# Mutational analysis of an antibody Fv against an archaeal transcriptional regulator

The site on this transcriptional regulator from Euryarchaeota posed a mixed chemical problem: a binder had to cover hydrophobic side chains while accommodating the charged residues and backbone polar groups beside them. All structures and binding effects described here were computed, and none was measured.

Target sequence: MGDPCRLAILKFLREGEHCVCEIMIALNRPQSSISHHLSILKDAGLVKERKDGKWSYYRLSEGAVIEIINQVKLLVGE

Starting Fv: VH: QVQLVQSGAEVKKPGSSVKVSCKASGYSFSTYLMHWVRQAPGQGLEWIGYILAYVDKTEYNQKFKDKATITADESTNTAYMELSSLRSEDTAVYYCARLSGSKHYWGQGTLVTVSS VL: DIQMTQSPSTLSASVGDRVTITCSASSSDGDIHWYQQKPGKAPKLLIYTDTNLASGVPARFSGSGSGTEFTLTISSLQPDDFATYYCHQIYLGISTFGQGTKVEVK

Predicted structure:
Amino acid sequence: MGDPCRLAILKFLREGEHCVCEIMIALNRPQSSISHHLSILKDAGLVKERKDGKWSYYRLSEGAVIEIINQVKLLVGE
Amino acid sequence: QVQLVQSGAEVKKPGSSVKVSCKASGYSFSTYLMHWVRQAPGQGLEWIGYILAYVDKTEYNQKFKDKATITADESTNTAYMELSSLRSEDTAVYYCARLSGSKHYWGQGTLVTVSS
Amino acid sequence: DIQMTQSPSTLSASVGDRVTITCSASSSDGDIHWYQQKPGKAPKLLIYTDTNLASGVPARFSGSGSGTEFTLTISSLQPDDFATYYCHQIYLGISTFGQGTKVEVK
């Protein structure tokens, strides 16, 4: 999880489930780029996909939420 | 529960401006598009534009790009739409709306009346 | 610019009739939604993403179509269904409404 675009996607999804179209608008990136990164995140178990019409929707998996919380605790808990 | 609560009705003179507010609650305000739509008396729905507050990005219907200015305040979860140089044909109900996925939410509407 | 052409503009019908409203889009890129609106009220979502029935909407409503041609059908009109109906296309945030179809008592 070092790619700036994939980190930006995860940060955006902290606030809820979003369609690829909303992620494209938020990051100002083309669909092919966003879909590529989402595929990598999905394969890594960090996001879950739900299909609806012409667009897929993505949300953070429970594992991704837990991992982000643990990283914040390490930074703050010192 | 999601709510979109708009400011009250306005009566304005031609040539003046008006700023309509839309306060959101019950969801992540900044990461969803907030749309503005108008409806003149007896007429259909017309899309004005949107804001995505997360990155302060706006898009406008070409018809309204010199008429409307859409802004947002993330600290109060409130979207604004300002209409400038008001004319009688700007008399309408103005709605804010979140139009995402399977759940669409509309404000109650704000009547703006432009009369001499 | 996306254009939405809705027909008919006005439709007179009786309770129990099958009502069909059509919508033609200038672009196949976006999803189609259908709204019902009664006087003095905000629009209410009926059908999202071409064919899906929104939560709480009676099963007599259905959406069909693909590409650029779409239809809203009310299988057996009820008294509560006299209203104005709008089709709506959204693509990458850009939104366009049809001009509306008023369904009124024959």

Residues are numbered sequentially along each chain, without an antibody numbering scheme. In the starting model, the heavy chain covered the target's helical residues F12, E15, E22, I25 and A26, along with loop residues E17 and H18. The light chain met target C21 and M24 and the strand-and-loop segment from D52 to W55. Each design was made from the best one so far, called the working design, and compared with it.

## Design 1

The form carrying heavy-chain T31Y/V55D and light-chain D31L was predicted to grip the target far less tightly than the starting Fv. It could not be placed reliably, leaving its contacts unknown. Previously, heavy-chain T31 had hydrogen-bonded to target H18, heavy-chain V55 had rested against target A26, and light-chain D31 had bonded to the target K54 backbone. Lost hydrogen bonds or a charge beside alanine could have contributed.

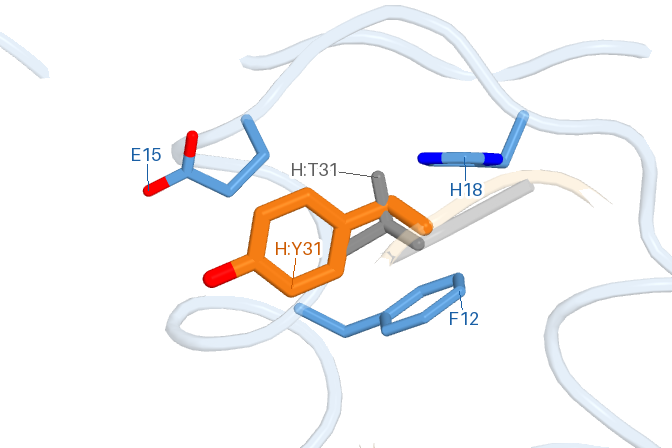
Heavy-chain T31Y overlaid on the earlier pose near target F12, E15 and H18, with the old side chain gray, the new one orange and target residues blue. These views use one predicted model apiece and draw its polar contacts as dashes; the description keeps to bonds found in a majority of the models.

## Design 2

Carrying heavy-chain G101H, the modelled complex appeared more stable than the working design. Glycine in CDR-H3 had only grazed target Y57, whereas histidine lay against it, and light-chain D50 gained a salt bridge to target K54. Either the added ring contact or the charge pair may have helped. This became the working design.

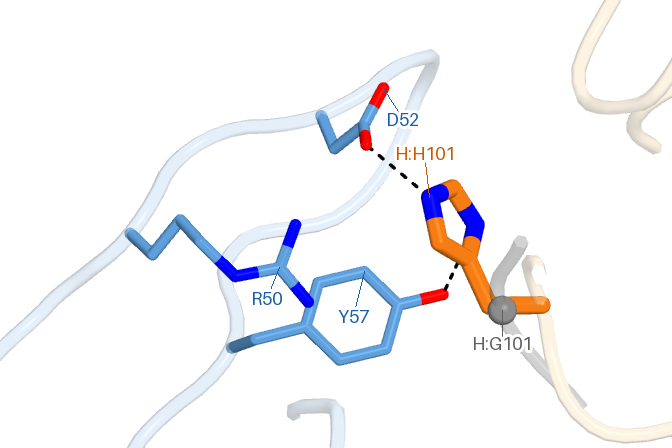
Heavy-chain G101H with target R50, D52 and Y57.

## Design 3

Introducing heavy-chain Y32W was predicted to lower binding sharply. This CDR-H1 tyrosine had contacted target H18 and hydrogen-bonded to the backbone of target E17. Tryptophan kept only the H18 contact, suggesting that a larger aromatic surface could not replace a well-placed hydroxyl.

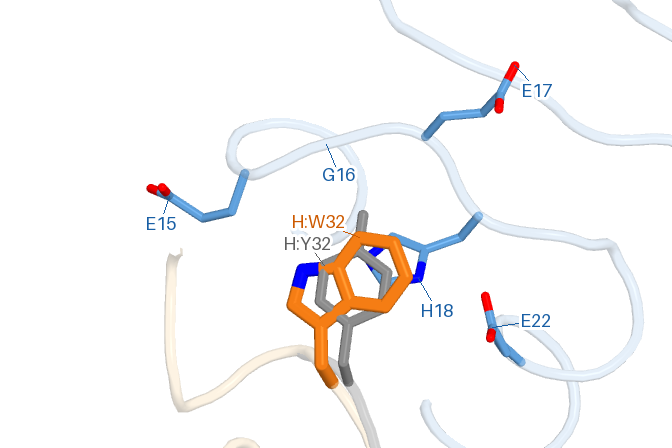
Heavy-chain Y32W with target E17, H18 and E22.

## Design 4

The heavy-chain S28N/Y32Q/K57Y form was expected to hold the target much less tightly, and no dependable binding geometry emerged. The replaced serine had contacted target E15, the tyrosine target E17 and H18, and the lysine target I25. Losing the tyrosine was a plausible cause, although the three mutations were not separated.

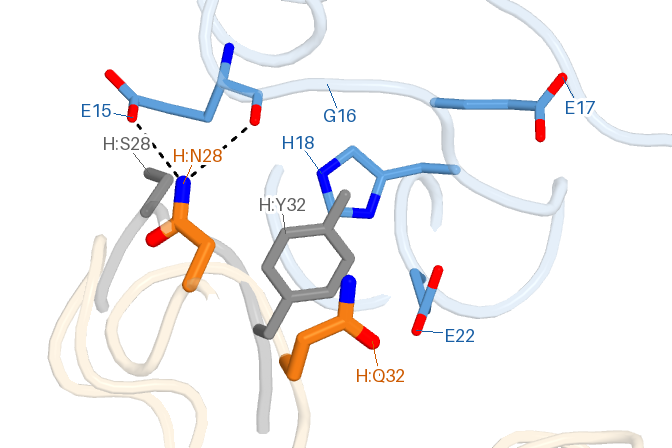
Heavy-chain Y32Q/S28N with target E15, E17 and H18.

## Design 5

With light-chain D31N, the computed complex appeared less stable than the working design. Asparagine in CDR-L1 preserved the hydrogen bond to the target K54 backbone and added packing against that residue, while light-chain S28 gained a backbone hydrogen bond to it. However, the salt bridge from light-chain D50 to K54 disappeared. Because asparagine resembles aspartate in shape but is neutral, weaker charge pairing around the lysine was a likely explanation.

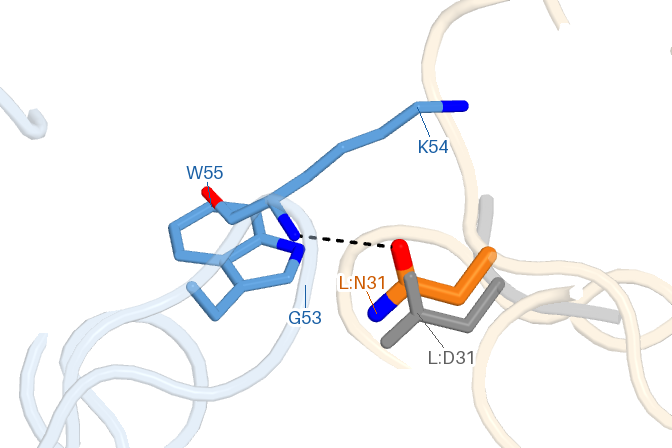
Light-chain D31N with target G53, K54 and W55.

## Design 6

Introducing heavy-chain L33F and light-chain G30H/N52F greatly lowered predicted binding and left the Fv's placement uncertain. Light-chain G30 had made a backbone hydrogen bond to target K54, while heavy-chain L33 and light-chain N52 had only brushed target I25 and D52, respectively. All three replacements added bulk, so crowding was possible, but no contacts were available to confirm it.

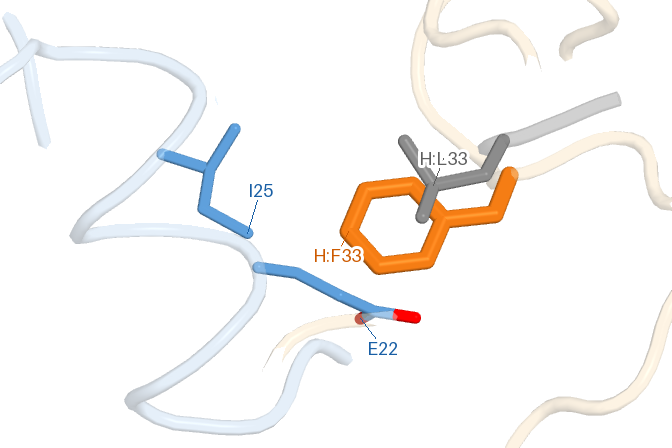
Heavy-chain L33F with target E22 and I25.

## Design 7

The form combining heavy-chain Y32N/L52I with light-chain Y48M was predicted to grip far less tightly. The short asparagine lost the bond to the target E17 backbone and scarcely reached H18 and E22. The CDR-H2 isoleucine kept target A26 but exchanged I25 for F12, and the framework methionine lost a marginal contact with target D52.

Elsewhere, heavy-chain K57, H101 and S102 gained contacts with target I25, W55 and Y57, respectively, while light-chain G30, T49 and Y91 lost theirs with target K54, G53 and W55. The new interactions apparently did not repay the losses.

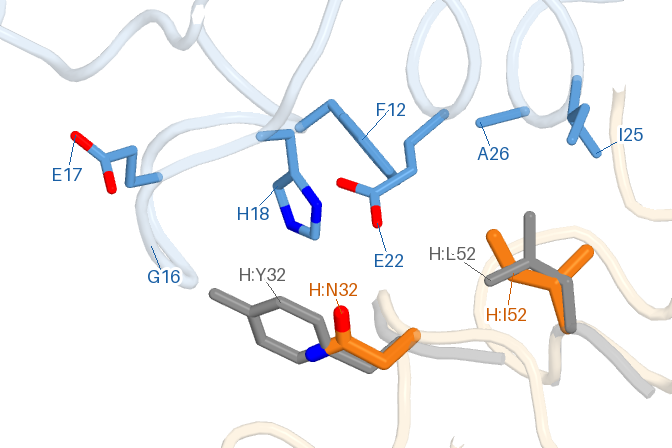
Heavy-chain Y32N/L52I with target F12, E17, H18, I25 and A26.

## Design 8

Carrying heavy-chain Y50L, the modelled complex appeared much less stable. The CDR-H2 tyrosine had made only glancing contact with target I25, and leucine made no steady target contact. Heavy-chain T31 gained a backbone hydrogen bond to target H18, but light-chain D50 lost its salt bridge to target K54, and light-chain L92 left target C21. The small direct contact did not explain so large a penalty; the ring may have supported neighbouring loops.

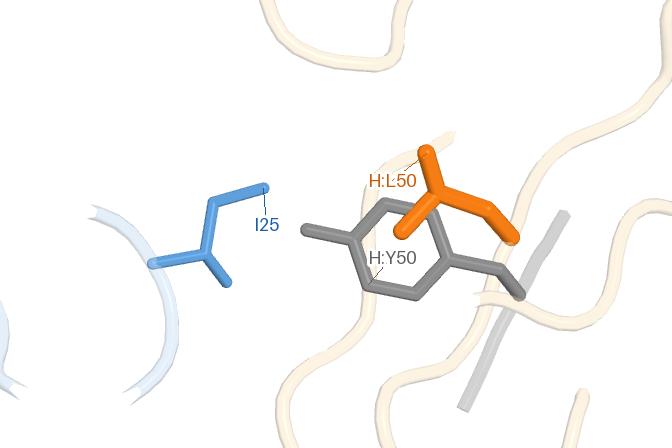
Heavy-chain Y50L with target I25.

## Design 9

Introducing heavy-chain S28A/H101G and light-chain N52K was predicted to raise binding. The CDR-L2 lysine formed a salt bridge with target D52, which asparagine had hardly reached. Heavy-chain A28 kept serine's contact with target E15, and restoring glycine gave up most contact with target Y57. Light-chain T49 also lost its packing against target G53, and light-chain D50 its salt bridge to target K54.

The new charge pair was the most evident candidate for the gain, although it was not tested alone. This became the working design, carrying the alanine and lysine forward without the earlier histidine.

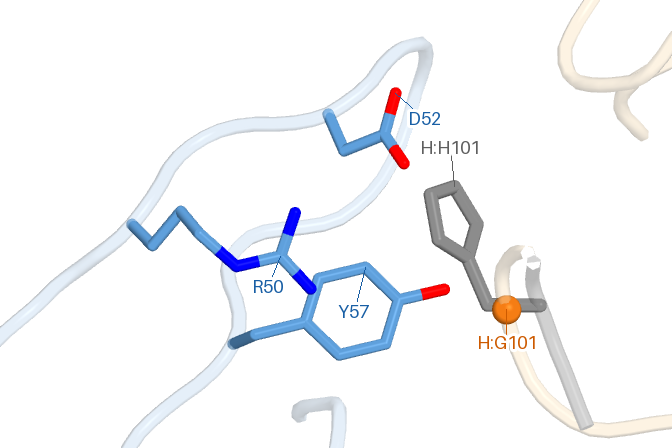
Heavy-chain H101G with target R50, D52 and Y57.

## Design 10

The form with heavy-chain Y32W/K103Y and light-chain D31N was computed to grip far less tightly. Tryptophan lay against target E17, H18 and E22 without tyrosine's backbone bond, and the new CDR-H3 tyrosine merely skimmed E17, where lysine had made no steady contact. Light-chain D31 had formed a salt bridge to target K54 in the working design; asparagine offered only hydrogen bonds to the backbones of target D52 and K54. Broader contact seemed a poor substitute for the original polar pairings.

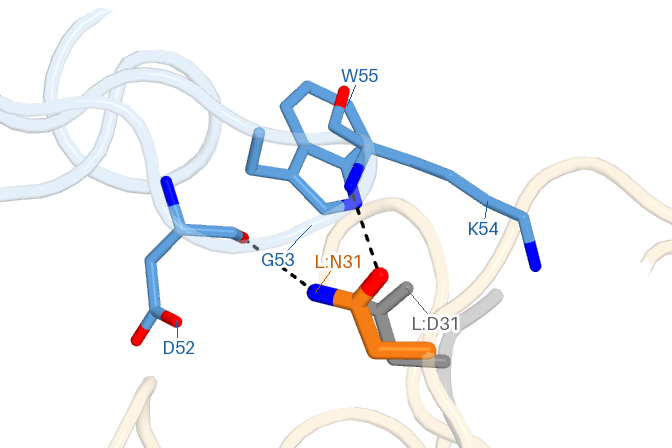
Light-chain D31N with target D52, G53, K54 and W55.

## Design 11

With heavy-chain Y32W/G101H and light-chain D31N, the predicted complex appeared far less stable. Histidine reached target E17 and Y57, but tryptophan again lacked the E17 backbone bond, and asparagine retained only the bond to the target K54 backbone. Heavy-chain T31 also traded its hydrogen bond to target H18 for contact with E15. These polar losses probably outweighed the added packing.

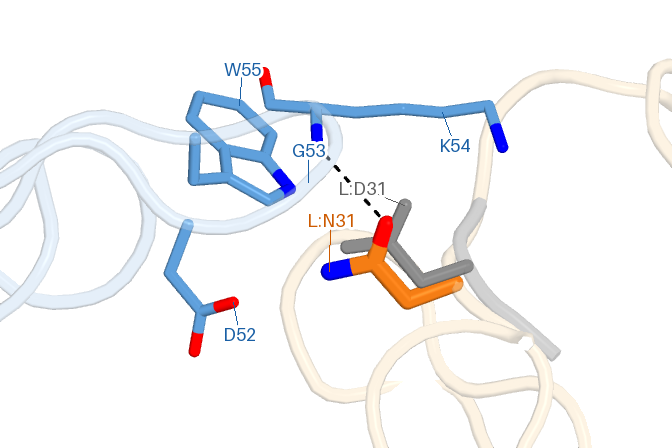
Light-chain D31N beside the target segment from D52 to W55.

## Design 12

Introducing heavy-chain G101H alone left predicted binding about the same, and the working design kept glycine. Histidine replaced a faint contact with packing against target D52 and Y57 and a hydrogen bond to Y57. These contacts did not explain the lack of gain. Unlike in design 2, no new salt bridge accompanied the mutation, and its value seemed to depend on the surrounding sequence.

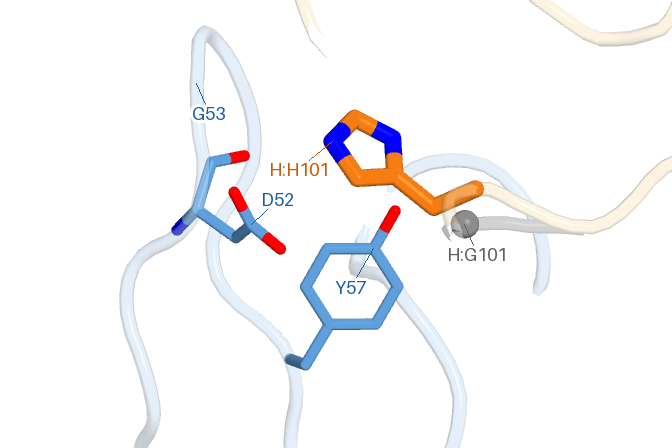
Heavy-chain G101H with target D52, G53 and Y57.

## Design 13

The form carrying heavy-chain T31L and light-chain K52N/L92K was expected to grip much less tightly, and its orientation was unresolved. The mutations removed the threonine that bonded to target H18, the lysine paired with target D52, and the CDR-L3 leucine covering target C21, M24 and W55. Placing a charge against that hydrophobic patch was probably costly, although any of the changes could have contributed.

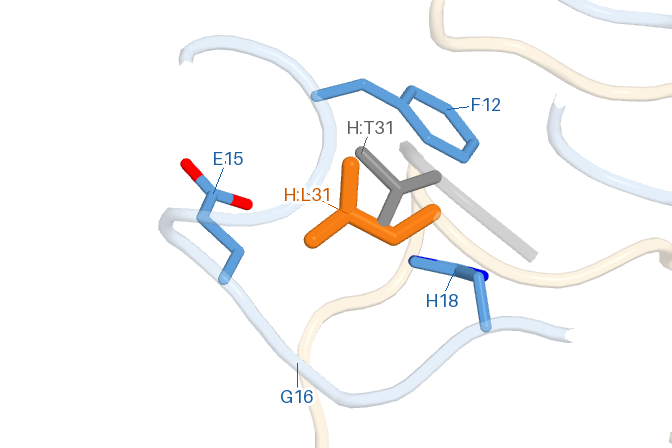
Heavy-chain T31L overlaid on the earlier pose near target F12, E15 and H18.

## Design 14

Carrying heavy-chain T31F/L33Q and light-chain S28F, the complex appeared far less stable in the prediction, which gave no trustworthy arrangement. Heavy-chain T31 had contacted target F12 and H18, heavy-chain L33 had lain against target I25, and light-chain S28 had grazed target K54. Exchanging small hydroxyl-bearing residues for rings, or putting an amide beside isoleucine, may have spoiled the fit.

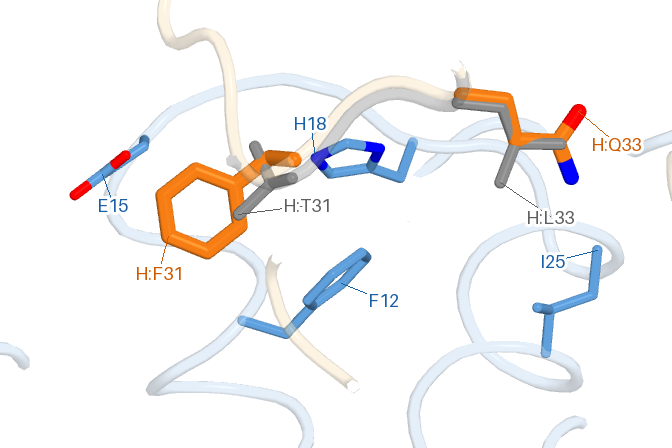
Heavy-chain T31F/L33Q overlaid on the earlier pose near target F12, H18 and I25.

## Design 15

Introducing heavy-chain Y32W into the current working design lowered predicted binding steeply. As in design 3, contact with target H18 survived and the E17 backbone bond did not. Light-chain T49 additionally lost a hydrogen bond to target D52. The same penalty in a second background strengthened the inference that the tyrosine hydroxyl mattered.

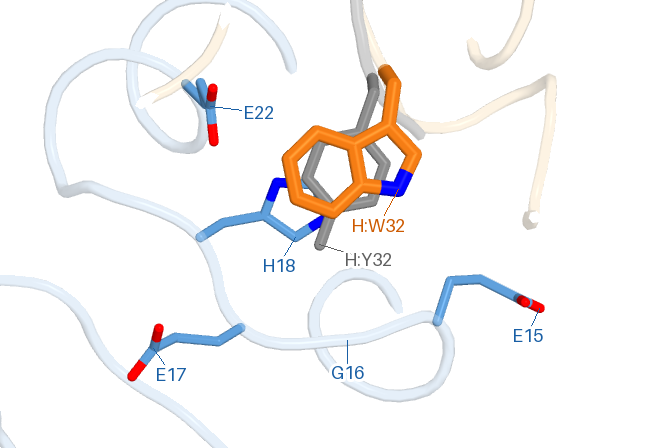
Heavy-chain Y32W with target E15, E17, H18 and E22.

## Design 16

The form with heavy-chain Y32K/V55M and light-chain Y91L was predicted to hold the target far less tightly and could not be positioned with confidence. The heavy-chain tyrosine had engaged target E17 and H18, the light-chain tyrosine had rested on target W55, and the valine had lightly touched target A26. Removing aromatic contacts from both chains plausibly contributed.

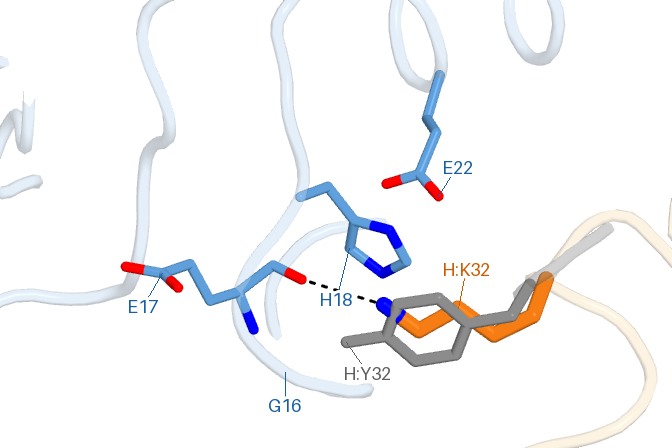
Heavy-chain Y32K with target G16, E17, H18 and E22.

## Design 17

Carrying light-chain D31W, the modelled complex appeared much less stable. Tryptophan lay against target K54 and W55 but supplied neither aspartate's salt bridge nor its backbone hydrogen bond to K54. Light-chain L92 lost contact with target W55 and light-chain T49 its bond to target D52, although heavy-chain T31 gained contact with target E15. The large ring seemed to sacrifice polar pairing and disturb its neighbours.

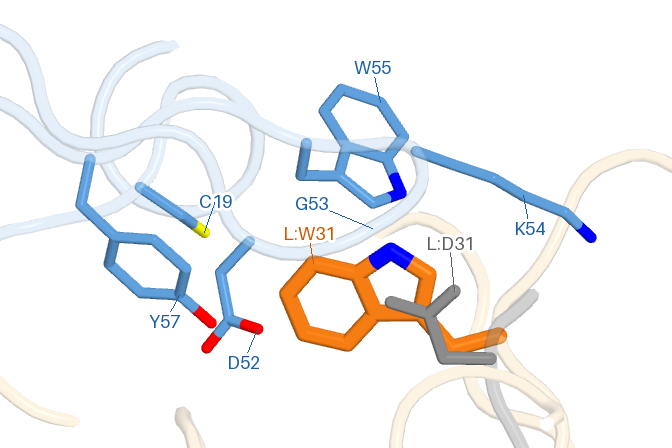
Light-chain D31W with target D52, K54 and W55.

## The final design and what the site favored

Design 9 was the best overall, differing from the start by heavy-chain S28A and light-chain N52K. Its predicted binding was far better than that of the starting Fv, and its interface was modelled with moderate confidence.

Final Fv: VH: QVQLVQSGAEVKKPGSSVKVSCKASGYAFSTYLMHWVRQAPGQGLEWIGYILAYVDKTEYNQKFKDKATITADESTNTAYMELSSLRSEDTAVYYCARLSGSKHYWGQGTLVTVSS VL: DIQMTQSPSTLSASVGDRVTITCSASSSDGDIHWYQQKPGKAPKLLIYTDTKLASGVPARFSGSGSGTEFTLTISSLQPDDFATYYCHQIYLGISTFGQGTKVEVK

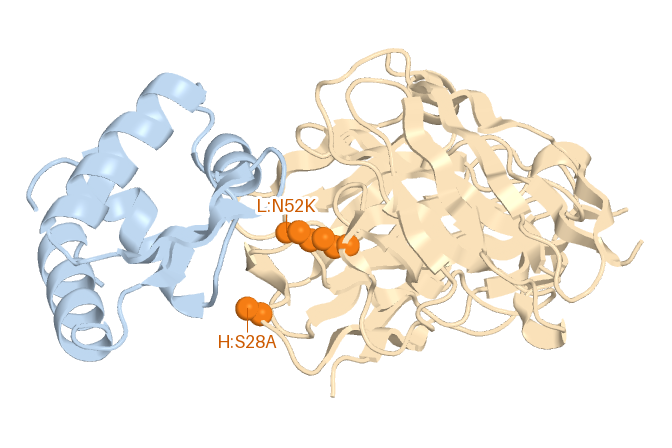
The whole final complex, with the target pale blue, the binder pale orange, and heavy-chain S28A and light-chain N52K as orange spheres.

On the heavy chain, the predictions favored Y32, which combined ring contact with target H18 and a hydrogen bond to the E17 backbone. Small hydroxyl-bearing residues, heavy-chain T31 and S100, bonded to target H18 and E22. Heavy-chain L33, L52, Y54 and K57 supplied aliphatic or aromatic surface over target F12, I25 and A26, although none of these supporting positions was tested alone.

On the light chain, the predictions favored complementary charges: an aspartate at position 31 facing target K54 and, on less direct evidence, a lysine at position 52 facing target D52. Light-chain G30 and T49 added hydrogen bonds to the same target residues, while hydrophobic light-chain Y91 and L92 together covered target W55, C21 and M24.

The predictions argued against replacing heavy-chain Y32 even with tryptophan, neutralizing light-chain D31, or reducing heavy-chain Y50 to leucine despite its slight direct contact. Histidine at heavy-chain position 101 helped in one background and was neutral in another. Added bulk was disfavored where it cost the polar interactions with target E17 or K54.